Student: Which surface of this cyanobacterial ferredoxin does the nanobody cover?

Tutor: It covers several strands and their neighboring loops, where aromatic and aliphatic side chains lie among polar and charged ones.

Student: Here is the target: MPPSPDDLRSVADPRPTTLATESTHWVHVCQGKSCRKLGAAQVLAAFQAQPHCPVPIVPGSCLGQCGNGPMVVVLPEKTWYCRVSPAEVPAIVDRHLHQGQPIPAMLYPKFHPPCPH

And here is the starting nanobody: EVQLVESGGGLVQPGGSLRLSCAASGFTFEKYTMSWVRQAPGKGLEWVATIYDDGKETDYVDSVQGRFTISRDNAKKSLYLQMNSLRAEDTAVYYCARMTISTEEDPEDAFKRGQGTLVTVSS

How should I read the results?

Tutor: All structures and binding effects are computed, not measured. Numbering runs sequentially along each chain, without an antibody scheme. Each trial is made from, and compared with, the best design so far.

Student: What do M99L and A110S do in CDR3?

Tutor: They are expected to enhance affinity, and both carry forward. Leucine keeps methionine's contacts with target W26 and V58, while serine hydrogen bonds to W26, which alanine only grazes. The pose shifts, bringing binder Y52 against target S61 and binder I101 against target L63. Either mutation could be responsible.

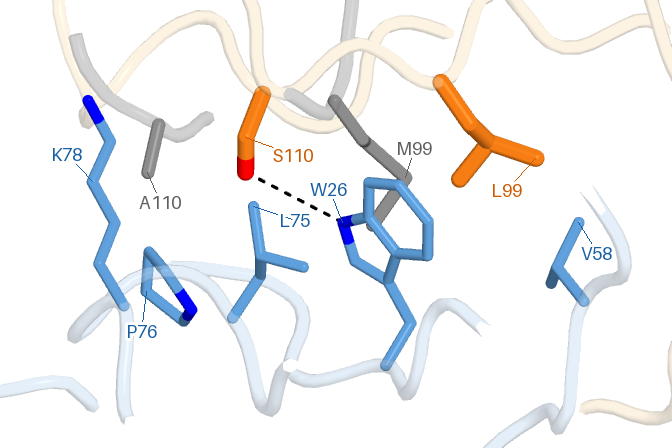
M99L and A110S near target W26, V58, L75 and K78, with old side chains gray, new ones orange and target residues blue. Only one of the repeated predictions is pictured each time, with dashes for its possible hydrogen bonds; the discussion ignores those that don't recur across predictions.

Student: How about T50E in CDR2?

Tutor: That is a predicted loss. Threonine lightly touches target V58 and P59, whereas glutamate hydrogen bonds to target S61 in a different pose. A long, charged side chain may sit poorly beside that nonpolar patch.

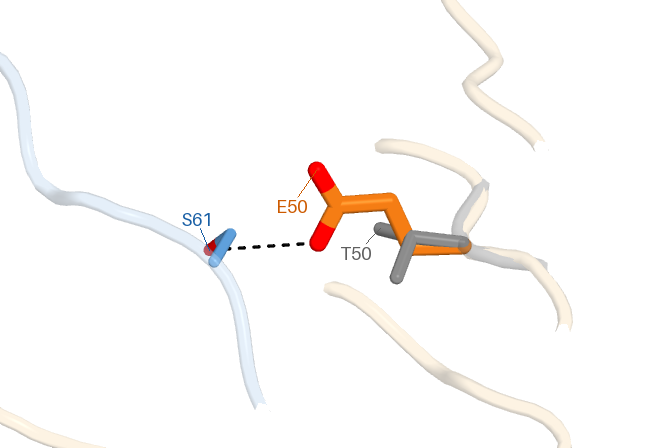
T50E near target S61, with the old binder laid onto the new pose.

Student: And T33I in CDR1 with K56S in CDR2?

Tutor: They are expected to hurt greatly. Beforehand, binder T33 brushes target S61 and binder K56 has no lasting contact; afterward, there is no reliable pose. Isoleucine may crowd the target loop, though this trial cannot separate the mutations.

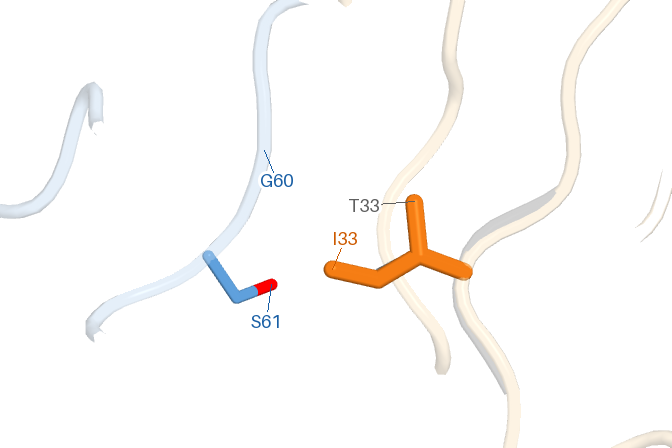
T33I laid onto the earlier pose, near target G60 and S61.

Student: What happens with F111L in the binder's CDR3?

Tutor: It is expected to reduce affinity. Phenylalanine rests against target T24 and W26, while leucine reaches only W26. As the pose shifts, binder I101 gains target W80, but binder S110 loses its hydrogen bond. An aromatic ring probably covers W26 better.

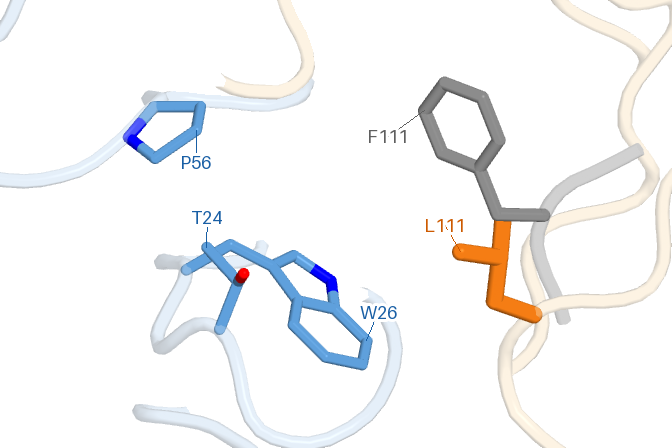
Binder F111L beside target T24, W26 and P56.

Student: How does E57Q in CDR2 fare?

Tutor: It brings a predicted gain and is kept. Glutamate skims target R36, and glutamine skims both Q31 and R36. The pose shifts, and the hydrogen bond from binder S110 to target W26 disappears. These contacts do not explain why removing the charge is favored.

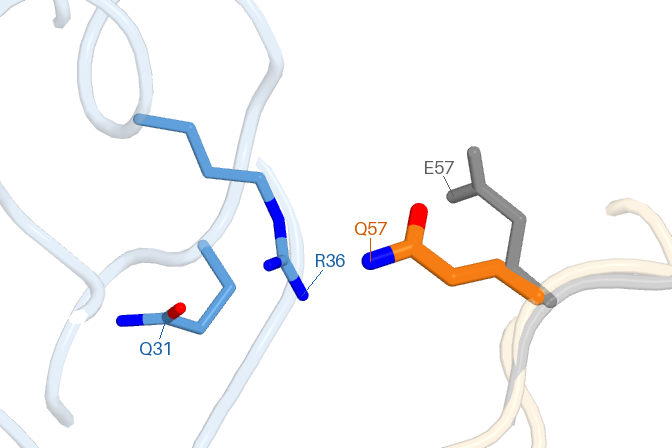
E57Q near target Q31 and R36, with the old binder laid onto the new pose.

Student: What about I101M with F111I, both in CDR3?

Tutor: The predicted loss is large. Binder I101 normally nestles among target H28, L63, V73 and L75, and binder F111 meets target W26. The variant cannot be placed with confidence. Both replacements are hydrophobic, which suggests that shape also matters.

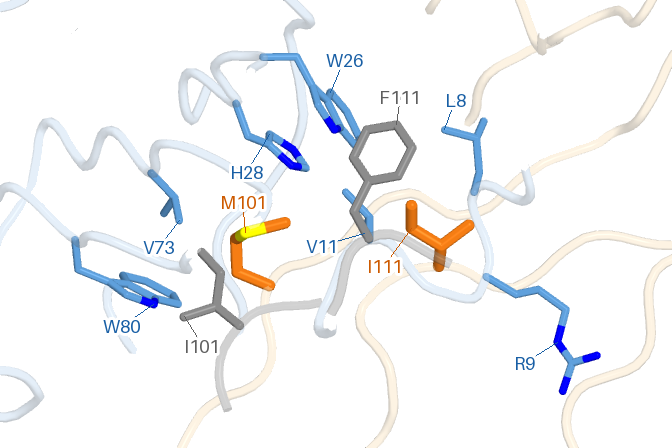
Binder I101M and F111I with target W26, H28, V73 and W80.

Student: And T33L alone, in CDR1?

Tutor: It is expected to reduce affinity sharply. Threonine's light touch on target S61 gives way to leucine packing against G60. In the shifted pose, binder T50 meets target P59, and binder I101 forms backbone hydrogen bonds with target S61 and L63. However, binder Y52, L99 and I101 lose their packing with target G60, W26 and L63, respectively. The added bulk seems to displace contacts worth more than the new ones.

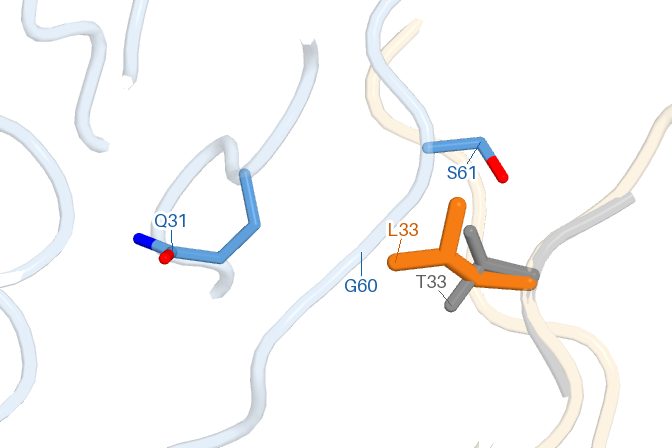
T33L near target Q31, G60 and S61, with the old binder laid onto the new pose.

Student: What comes of Q57N in CDR2 with D109E in CDR3?

Tutor: The pair is expected to hurt. Asparagine loses glutamine's faint contacts with target Q31 and R36, glutamate loses aspartate's packing and salt bridge with target K78, and the pose shifts. Each mutation keeps its functional group, so side-chain length probably matters at one or both positions.

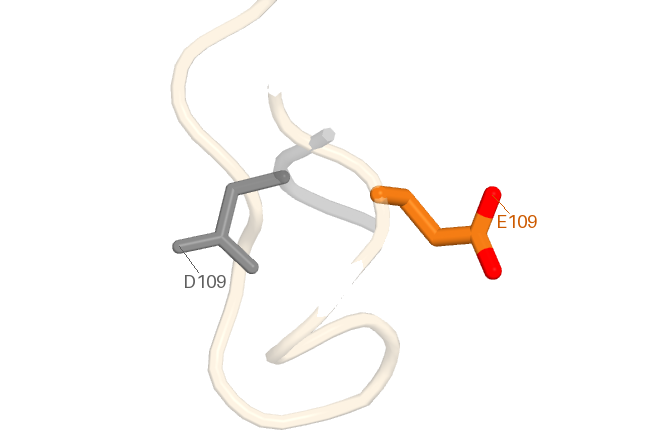
D109E, with the old binder laid onto the new pose and no target residue close enough to draw.

Student: Suppose T50Y in CDR2 comes with L99W in CDR3?

Tutor: That gives a large predicted loss. Binder T50 lies at the edge of target V58 and P59, and binder L99 sits against target W26 and V58. With both enlarged, no dependable pose emerges, perhaps because there is too little room around V58.

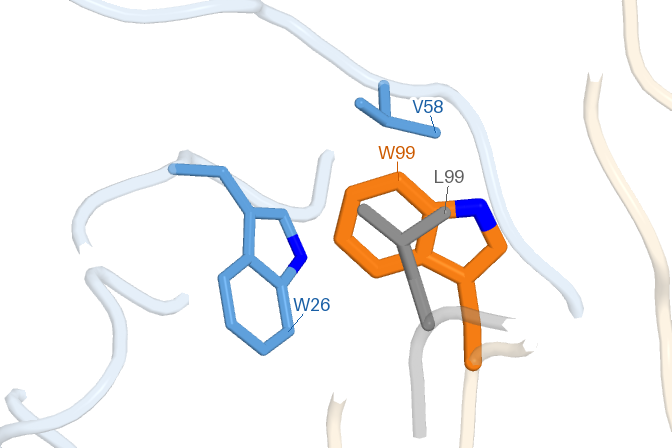
L99W laid onto the earlier pose, beside target W26 and V58.

Student: What does Y52L do in CDR2?

Tutor: It is expected to hurt badly. Tyrosine lies against target G60 and S61, while the leucine variant has no convincing placement. Glycine leaves the backbone accessible, and a flat ring probably fits there better than a branched side chain.

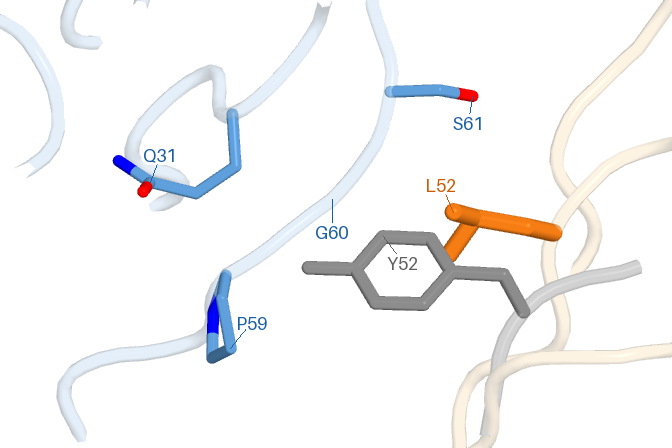
Y52L with target Q31, P59, G60 and S61.

Student: And S35R in CDR1 with L99I in CDR3?

Tutor: They are expected to reduce affinity greatly. Binder S35 grazes target V58, and binder L99 contacts both V58 and W26; the variant's pose is uncertain. Arginine may force bulk and charge into this nonpolar patch, or isoleucine's earlier branching may fit poorly.

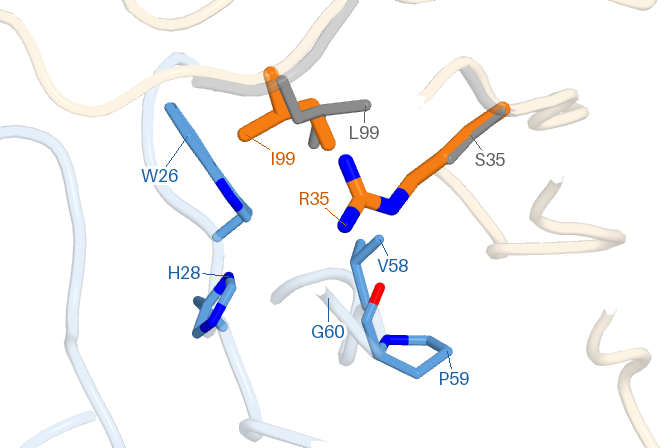
S35R and L99I laid onto the earlier pose, near target W26, H28, V58, P59 and G60.

Student: How do S102T and P107G in CDR3 fare?

Tutor: They are expected to help, and both join the best design so far. Serine only brushes target K78, whereas T102 makes a backbone hydrogen bond with it. Binder D109 also gains packing against target L75. Position 107 has no steady contact either way. Glycine might let the loop settle, but neither mutation is tested alone.

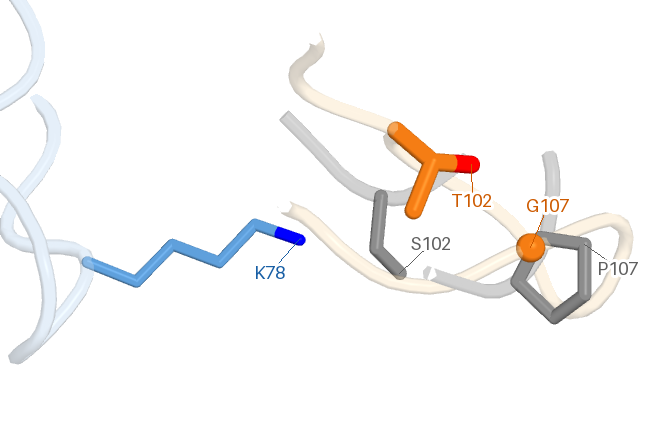
S102T and P107G with target K78.

Student: What about binder F111V, in the same loop?

Tutor: A loss is predicted. Valine keeps the contact with target W26 and adds T24, so the contacts alone do not explain it. Together with F111L, it suggests a preference for a broad aromatic face here.

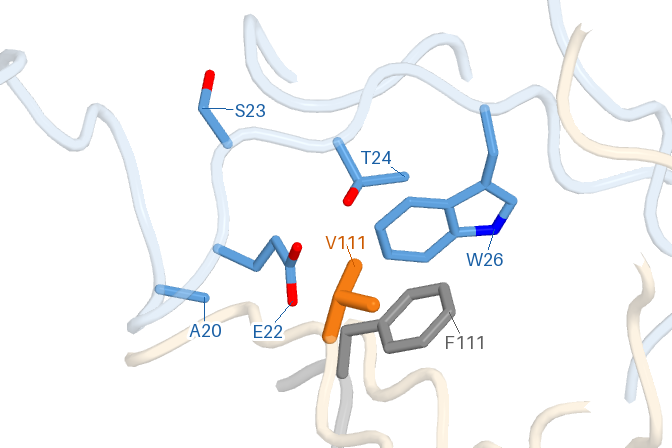
Binder F111V near target E22, T24 and W26.

Student: And T100W with T102W in CDR3?

Tutor: They bring a large predicted loss. Position 100 trades a faint touch on target W26 for packing against L75. Position 102 trades its hydrogen bond to target K78 for packing against target W80 and F111. The pose shifts, separating binder Y52 from target Q31, and binder I101 from target H28 and L63. The big rings may pry the existing interface apart.

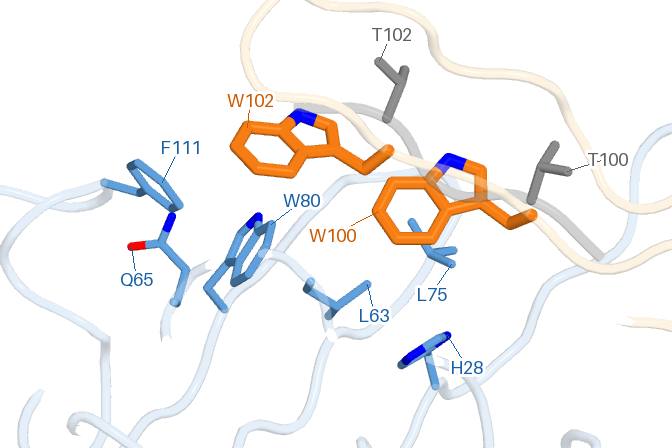
T100W and T102W near target H28, L63, L75, W80 and F111, with the old binder laid onto the new pose.

Student: What happens with D59I in CDR2 and L99M in CDR3?

Tutor: They are expected to hurt severely. Binder D59 lightly touches target Q31 and P59, and binder L99 rests on target W26 and V58; the variant has no trustworthy pose. Methionine fits that patch in the starting design, which casts suspicion on D59I without isolating it.

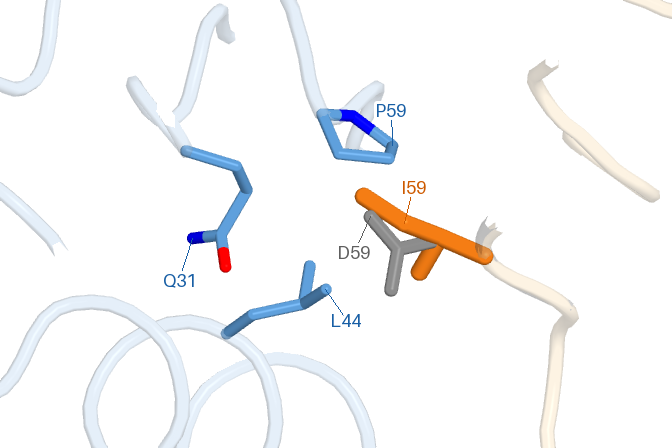
D59I laid onto the earlier pose, near target Q31, L44 and P59.

Student: How about L99D with T103L in CDR3?

Tutor: A large loss is predicted. In a different pose, aspartate leaves target W26 and V58 and hydrogen bonds to the backbone and side chain of S61. Position 103 keeps target W80 but loses target F111. A charge probably suits leucine's hydrophobic site poorly, though T103L may contribute.

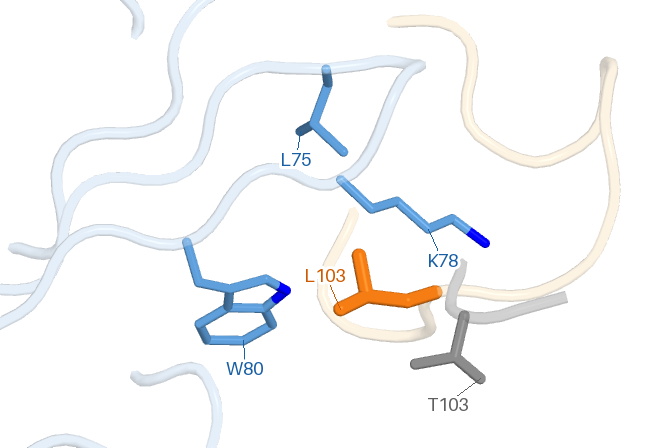
T103L near target L75, K78 and W80, with the old binder laid onto the new pose.

Student: Which design ranks highest overall?

Tutor: The one carrying M99L, A110S, E57Q, S102T and P107G. It has a confidently modelled interface and a large predicted gain over the start.

Its sequence is: EVQLVESGGGLVQPGGSLRLSCAASGFTFEKYTMSWVRQAPGKGLEWVATIYDDGKQTDYVDSVQGRFTISRDNAKKSLYLQMNSLRAEDTAVYYCARLTITTEEDGEDSFKRGQGTLVTVSS

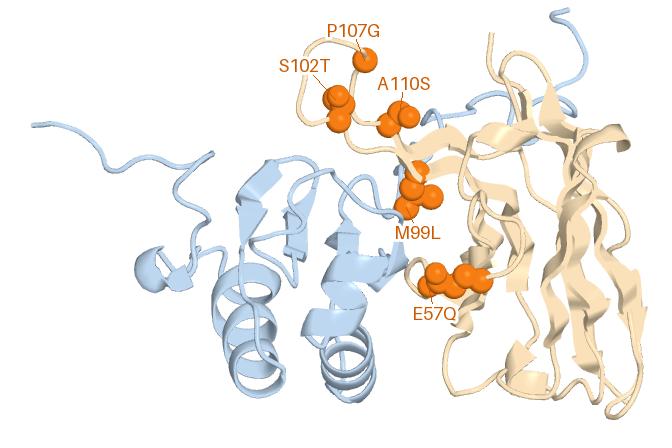
The whole final complex, with the target pale blue, the binder pale orange and side chains that differ from the start as orange spheres.

Student: What does this target want from a binder?

Tutor: The predictions favor a closely fitted hydrophobic center: leucine at 99 against target W26 and V58, isoleucine at 101 against target H28, L63 and L75, and phenylalanine at 111 against target W26. They also favor tyrosine at 52 over target Q31, G60 and S61. Framework L45 and W47 extend the packing to target P56, V58 and P59.

Around that center, they favor polar residues with suitable reach. Binder T33 hydrogen bonds to target S61, and binder Q57 to the backbone of target Q31. Binder T102 and D109 hold target K78 through a backbone hydrogen bond and a salt bridge. Binder T103 rests against target W80 and F111, and binder R113 pairs with target E22.

The predictions argue against aliphatic replacements for the rings at binder positions 52 and 111, extra bulk at 33, and glutamate at 50. Less certainly, since those mutations come in pairs, they disfavor charge at 35 or 99 and tryptophan at 99, 100 or 102. Throughout, a new contact needs weighing against the packing it displaces.